Side-chain changes in a nanobody against a Bacteroidota cupin

The target was a cupin domain-containing protein from Bacteroidota.

Target sequence: MKIIDEHTFEGKGYHPFLITDRWQVAYLNYAEAESLEQIEKLDIHHQTDEVFILLQGKAALIGASVTDQNITYDVVNMQPGIVYNIRREVWHKIAMQPGSQVLIIENNDTHLNDFEFFELTESQKSQLRECVTKIVSLTEN

Starting nanobody, numbered sequentially along the chain: QLQLVESGGGLVQAGGSMRLSCAASRNIEDDPVGWHRQAPGKQRELVAQILKDYASEADSVKGRFTISRDNTKNTVYLQMNSLKVEDTAVYYCAAADFEENELYWGQGTQVTVSS

Here is the predicted structure of the unmutated complex.
């Protein structure tokens, strides 16, 4: 009889695999949609902070300040052993290297109840790509 | 495409019990499934959710509502006990599909609690 529950997720993309009364744990496993070149939109959560931890490979965590017609990006080259928190009400995205994996912790109902998207213009996407490539290379090894 | 069909709603006396069912067109064991409700003039609210064997209920219904599933029938249930007039609402089943980045909703089932 096992007393300790064991959980994982082997597929691609974002998937929560453990939900409690308060929080949930998800993997974000690289898929082409998480590549820098495929980013089309930013995400926001109004009720939850979102914790990101790099488990494998490379990734850029992107915060954004969106005012009227302007976006300012804050890009971090994620490092092993560092816990990153995106506060609620912050526009954000992640760009990932092929083969990478990120662990995510957030409120237990985010994917059912608490998300909104901001669609980027072509200029805003180009600006984002420039900001990220100055910080980290996300191509295959 | 995932289809969700709710059933089990109707009229019930305050203090009574009722069980709602949400039948899915495919296996949804690995998909988070939630029950939402919307009372007239109010925002839709999540009242319970389940992923695999992990279930949670909102504080407003905790101890009275229980979410469960039968994976052999691809069905998620909401057992509602000690019903109050304020539980009157349309109840919706929803499931998250992360590959399509979409929520799928059922048509809703009316629950009316009379005093």
């Amino acid at each position: 009889m096992k007393i300790i529950d064991e959980h994982t997720f082997e597929g691609k993309g974002y998937h929560p695999f453990l939900i409690t009364d308060r929080w949930q744990v998800a993997y974000l496993n690289y898929a082409e949609a998480e590549s820098l070149e495929q980013i089309e939109k930013l995400d926001i959560h109004h009720q939850t902070d979102e914790v990101f931890i790099l488990l494998q490979g490379k990734a850029a965590l992107i915060g954004a300040s969106v005012t009227d017609q302007n976006i300012t990006y804050d890009v971090v080259n994620m490092q092993p052993g560092i816990v990153y928190n995106i506060r609620r009400e912050v526009w954000h995205k992640i760009a990932m290297q092929p083969g990478s994996q990120v662990l995510i912790i957030e409120n237990n109902d985010t994917h059912l109840n608490d998300f909104e998207f901001f669609e980027l213009t072509e200029s805003q996407k180009s600006q984002l790509r420039e900001c990220v490539t100055k910080i980290v290379s996300l191509t295959e090894n | 495409q995932l289809q969700l069909v709710e059933s089990g709603g109707g009229l019930v006396q305050a203090g009574g019990s009722m069980r709602l069912s949400c039948a899915a067109s495919r296996n949804i064991e690995d998909d988070p499934v939630g029950w939402h409700r919307q009372a007239p003039g109010k925002q839709r609210e999540l009242v319970a959710q389940i992923l695999k064997d992990y279930a949670s209920e909102a504080d407003s219904v905790k101890g009275r509502f229980t979410i469960s599933r039968d994976n052999t029938k691809n069905t998620v249930y909401l057992q509602m006990n000690s019903l109050k007039v304020e539980d009157t609402a349309v109840y919706y089943c929803a499931a998250a599909d992360f590959e399509e980045n979409e929520l799928y909703w059922g048509q809703g089932t009316q629950v009316t609690v009379s005093s």

All structures and outcomes here were computed predictions, with nothing measured at the bench.

With F98N and L103Y in place, predicted binding fell below that of the starting nanobody, which remained the parent, the best design so far. In the binder's CDR3 loop, F98 had rested against target Y14, H15, P16 and H111, and L103 against target L112 and F115. The mutant could not be placed reliably on the target, and the pair alone did not reveal which mutation was responsible.

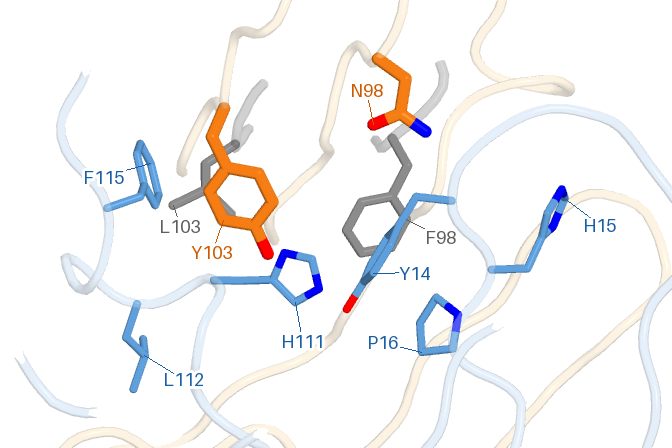
F98N and L103Y are shown with old side chains in gray, new ones in orange, and target Y14, H15, P16, H111, L112 and F115 in blue. Each close-up shows one of several predicted models, with close polar atoms joined by dashes; only those that persist from model to model count as bonds in the text.

The L103Y variant was predicted to bind worse than the parent and was dropped. This mutation alone was enough to leave the binding mode uncertain. Tyrosine is longer and more rigid than leucine and ends in a hydroxyl, so it probably fitted poorly against nonpolar target L112 and F115.

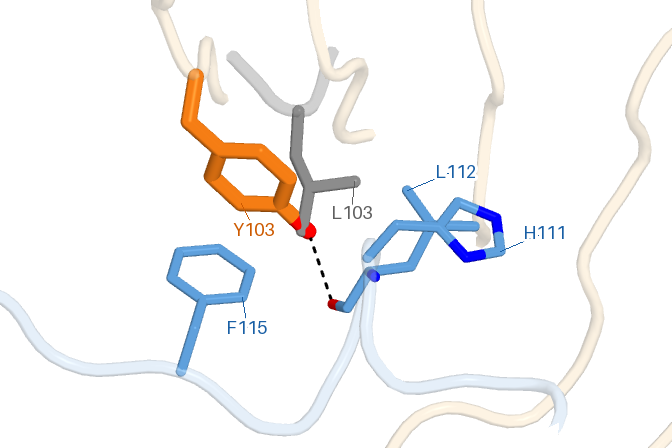
L103Y is shown with target H111, L112 and F115.

With the parent as the baseline, A96I kept predicted affinity about level and was not retained. The CDR3 alanine had only grazed target H111 and L112, whereas isoleucine packed against both. Binder L46 and Q49 also gained contacts with target L112 and D109, respectively, but binder K62 lost its salt bridge to target D21. These gains and losses may have offset each other.

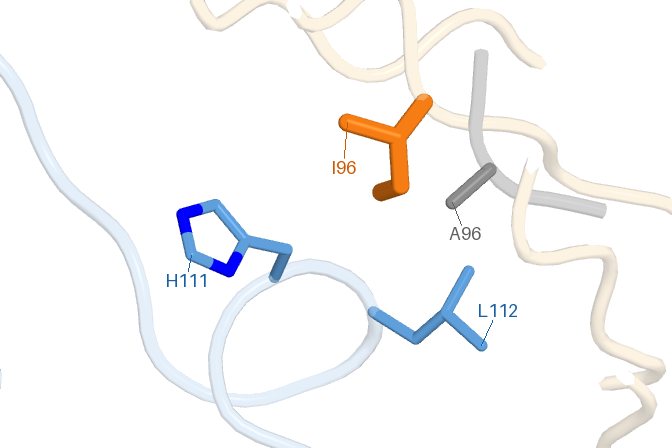
A96I is shown with target H111 and L112.

Against the target, the form with Q49S and F98N performed worse than the parent in the prediction and was set aside. Q49, in CDR2, had hydrogen-bonded to the backbone of target N108 and leaned on target L112, while F98 had covered the patch around target P16 and H111. No dependable complex emerged. Serine may have been too short to replace glutamine, and asparagine too small and polar to replace the ring, but their effects were not separated.

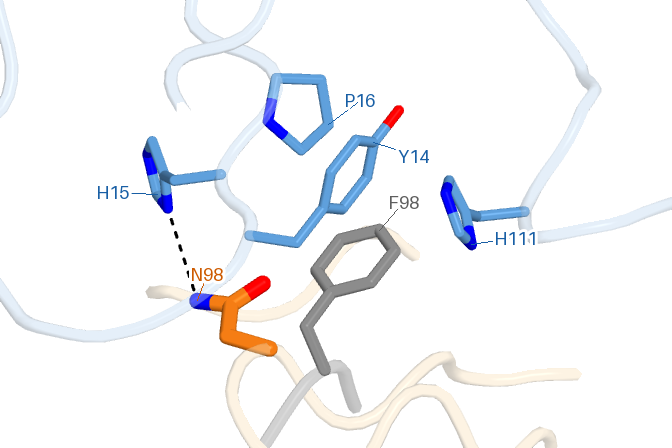
F98N is shown with target Y14, H15, P16 and H111.

Carrying V33I, the nanobody was expected to bind like the parent, so valine stayed. Both side chains at this CDR1 position made only glancing contact with target L112, and the extra carbon apparently added no useful surface.

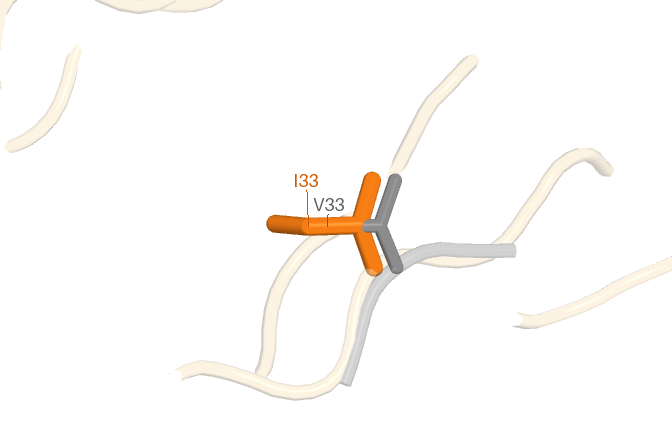
V33I is shown with no target residue near enough to be drawn.

The A94V variant, modelled in complex with the target, seemed no different as a binder and was not kept. At the base of CDR3, alanine and valine alike merely brushed target L112. A larger hydrophobic side chain generally adds little to an interface unless it is buried against the partner.

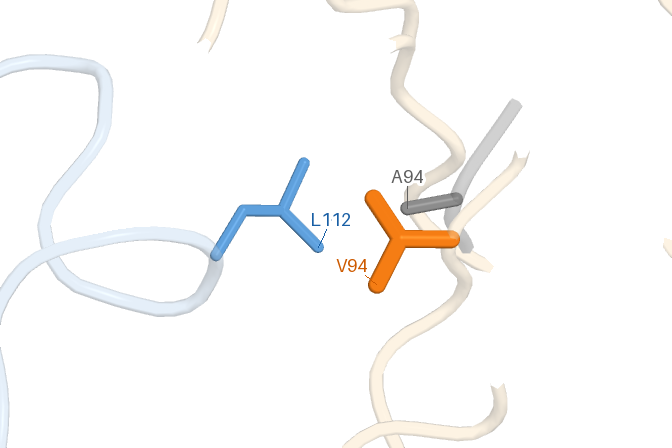
A94V is shown with target L112.

With Y54V in place, predicted binding stayed level, and the parent was unchanged. The CDR2 tyrosine had hydrogen-bonded to target H7 and lain against target H7 and L18. Valine gave up these contacts and scarcely reached target I19, which suggested that the tyrosine contributed little in that arrangement.

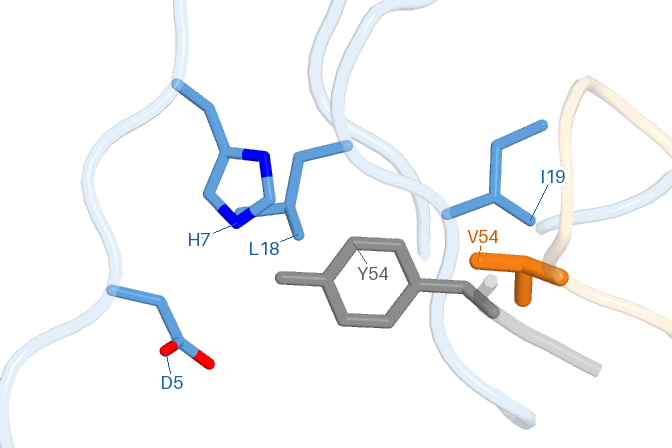
Y54V is shown with target D5, H7, L18 and I19.

The D30L variant brought no predicted gain or loss and was left behind. This CDR1 position made a backbone hydrogen bond to target H15 both before and after. A main-chain bond can survive a complete change of side-chain chemistry, which probably explained the tolerance.

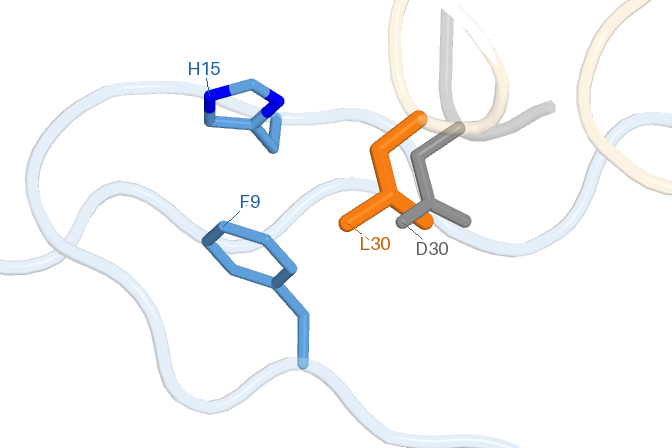
D30L is shown with target F9 and H15.

Relative to the parent, K52L raised predicted affinity, and this design became the new parent. The CDR2 lysine had made no lasting contact, while leucine lightly touched target H15, P16 and I19. Nearby, binder Y54 left target H7 to pack against target T20 and hydrogen-bond to its backbone. Binder Q49 gained contact with target D109, and the salt bridge from binder K62 to target D21 disappeared. Leucine plausibly suited this largely nonpolar patch better than a charge did, though its own contacts were so light that the surrounding rearrangement may have mattered as much.

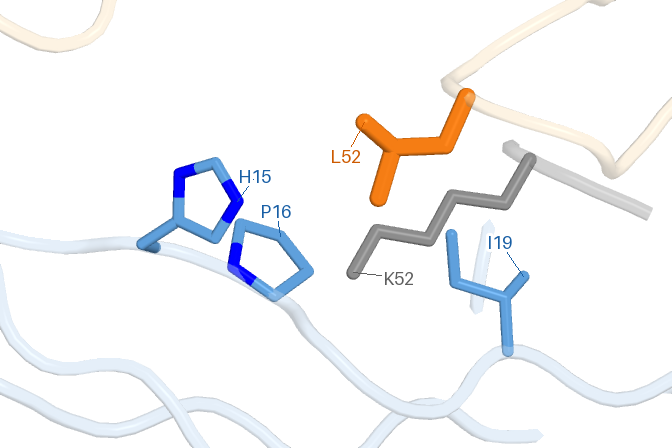
K52L is shown with target H15, P16 and I19.

The G34L form performed far worse than the new parent in the prediction and was discarded. The CDR1 glycine had just touched target L112, and with leucine there the nanobody had no credible placement. Glycine has no side chain, so it may have left room that the target or the nanobody's own loops needed.

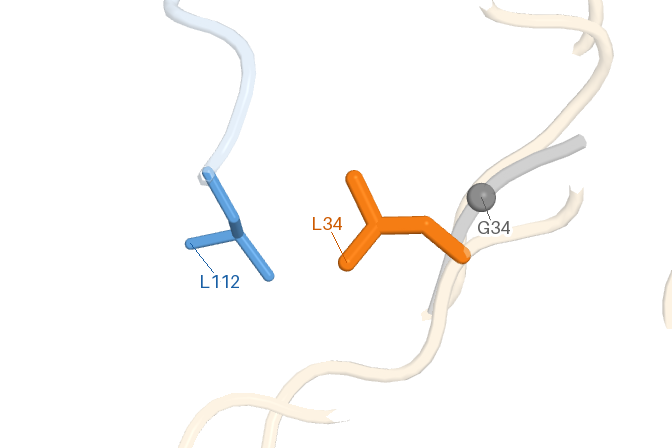
G34L is shown with target L112.

Carrying P32A, the nanobody was predicted to bind better than the parent and replaced it. In the parent, this CDR1 proline sat against target L112, and alanine did the same. The one new contact was elsewhere, between binder L52 and target F17. Removing proline's backbone constraint may have let the loops settle differently, as the contacts at position 32 did not themselves explain the gain.

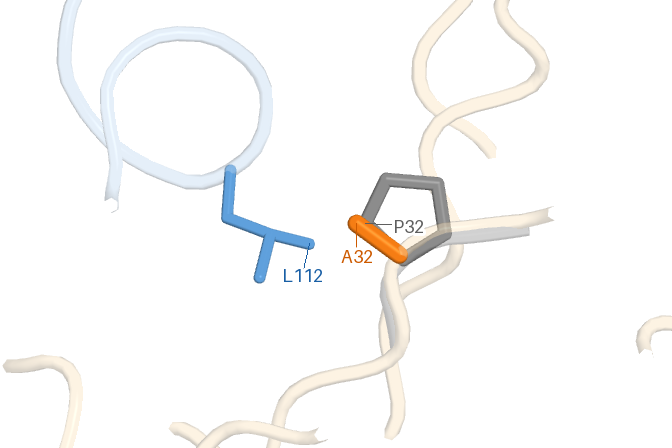
P32A is shown with target L112.

Modelled with the target, the E99S variant seemed neither stronger nor weaker than the parent and was not adopted. Neither glutamate nor serine at this CDR3 position held a persistent contact, so removing the charge apparently cost nothing.

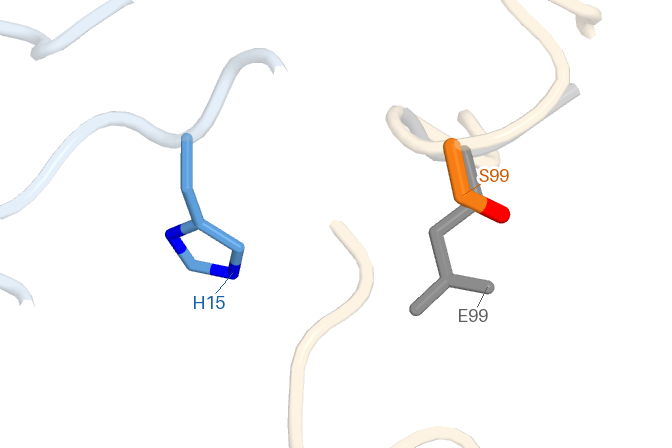
E99S is shown with target H15.

With N101D in place, computed binding held level, and asparagine was retained. Both residues at this CDR3 position lay against target F117, but aspartate also brought a negative charge close to target D43. Any repulsion between the two was apparently weak or compensated.

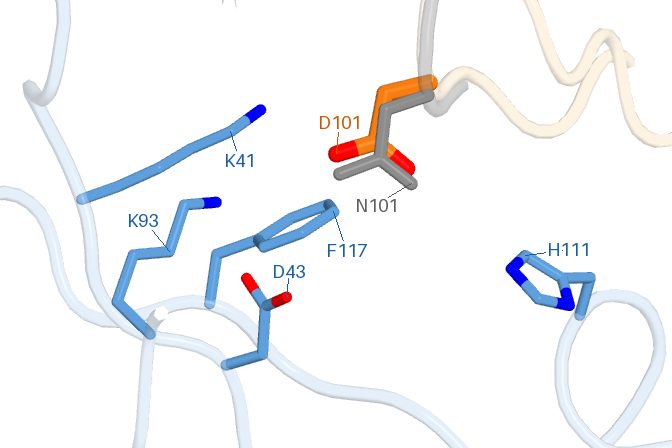
N101D is shown with target K41, D43, K93, H111 and F117.

The variant combining F98E and L103N was predicted to bind far worse than the parent and was dropped. Binder F98 had covered target Y14, P16 and H111, and binder L103 had met target L112 and F115. The mutant gave no trustworthy bound arrangement. Burying charged or polar groups costs them their contact with water, a likely problem here, although neither mutation was tested alone.

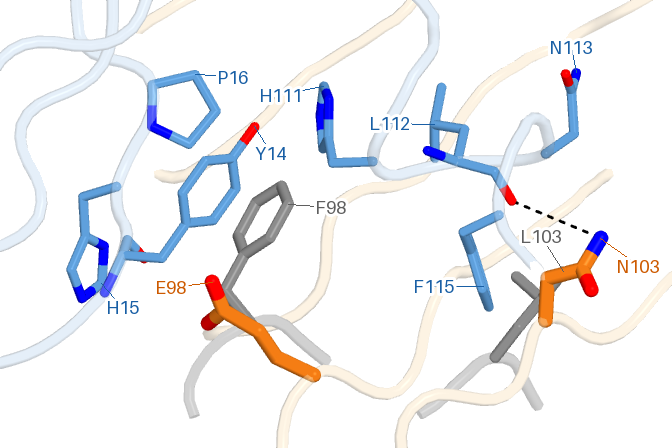
F98E and L103N are shown with target Y14, H15, P16, H111, L112, N113 and F115.

With the parent as the baseline, Y54H and E99D together raised predicted affinity, and both were carried forward. Binder Y54 had lain along target I19, T20 and D21, hydrogen-bonding to the T20 backbone and to target D21 and N108. Histidine kept that packing but directed its hydrogen bonds to target D21, both backbone and side chain. Binder D99 formed a hydrogen bond to target H15 that the longer glutamate had lacked, while binder L103 lost contact with target F115. Better-placed polar groups probably helped, but neither mutation could take the credit alone.

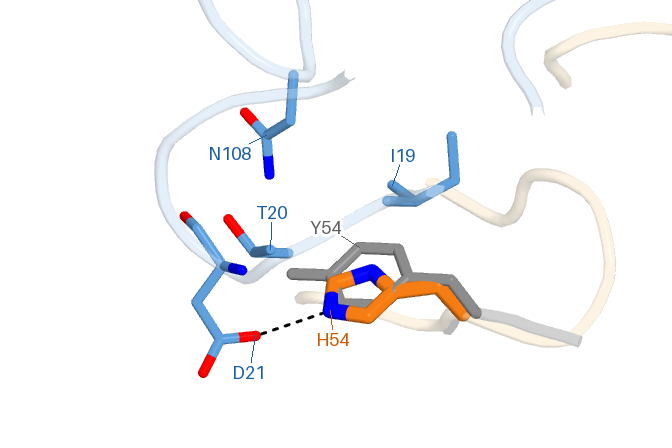
Y54H is shown with target I19, T20, D21 and N108.

Against the target, the A96S form was predicted to perform worse than the parent, so alanine stayed. In this parent, A96 was nestled against target H111 and L112. Serine kept only the H111 contact, and binder L103 also lost touch with target L112. Since isoleucine had been tolerated in an earlier parent, the hydroxyl's polarity was a likelier cause than its size.

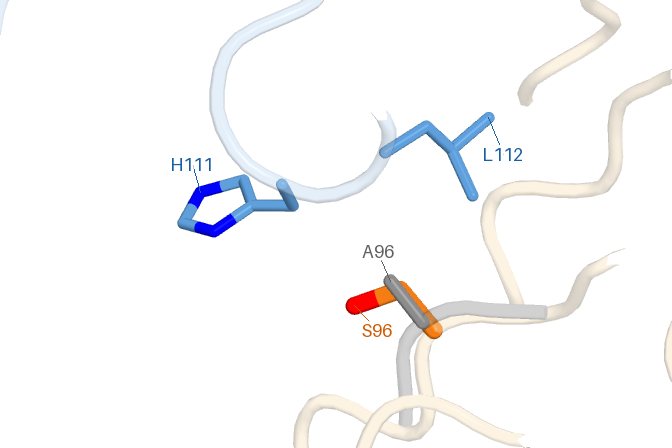
A96S is shown with target H111 and L112.

The best design overall carried P32A, K52L, Y54H and E99D. It was predicted to bind far better than the starting nanobody, and its interface was modelled with confidence.

Final sequence: QLQLVESGGGLVQAGGSMRLSCAASRNIEDDAVGWHRQAPGKQRELVAQILLDHASEADSVKGRFTISRDNTKNTVYLQMNSLKVEDTAVYYCAAADFDENELYWGQGTQVTVSS

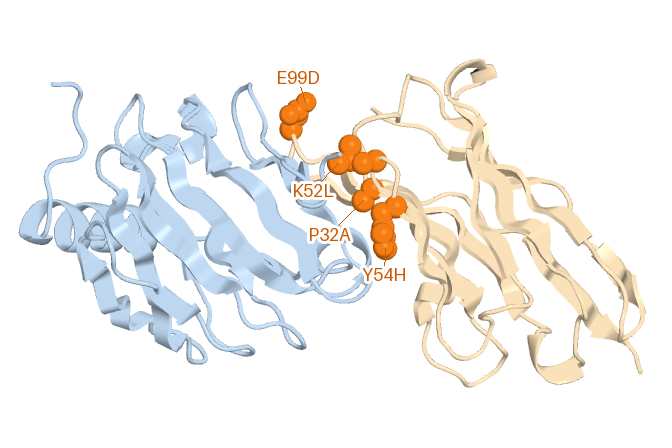
The whole final complex is shown with the target in pale blue, the binder in pale orange, and side chains that differ from the start as orange spheres.

For this target, the predictions favored close, mostly nonpolar packing around target L112, which binder A32, H36, Q49, A96 and L103 all contacted. Binder H36 and Q49 added hydrogen bonds to the backbones of target L112 and N108, respectively. A second patch, target Y14, P16, F17 and I19, was covered by leucines at binder positions 51 and 52 and an aromatic ring at 98. Beside these patches, the predictions favored binder H54 and D99 as a pair, offering hydrogen bonds to target D21 and H15.

They also favored alanine over proline at binder position 32 and leucine over lysine at 52, while extra bulk at 33, 94 or 96 brought no benefit. The changes to avoid were a large side chain at 34, serine at 96 and tyrosine at 103. Every design with a polar replacement for F98 also fared worse in the predictions, though each carried a second mutation.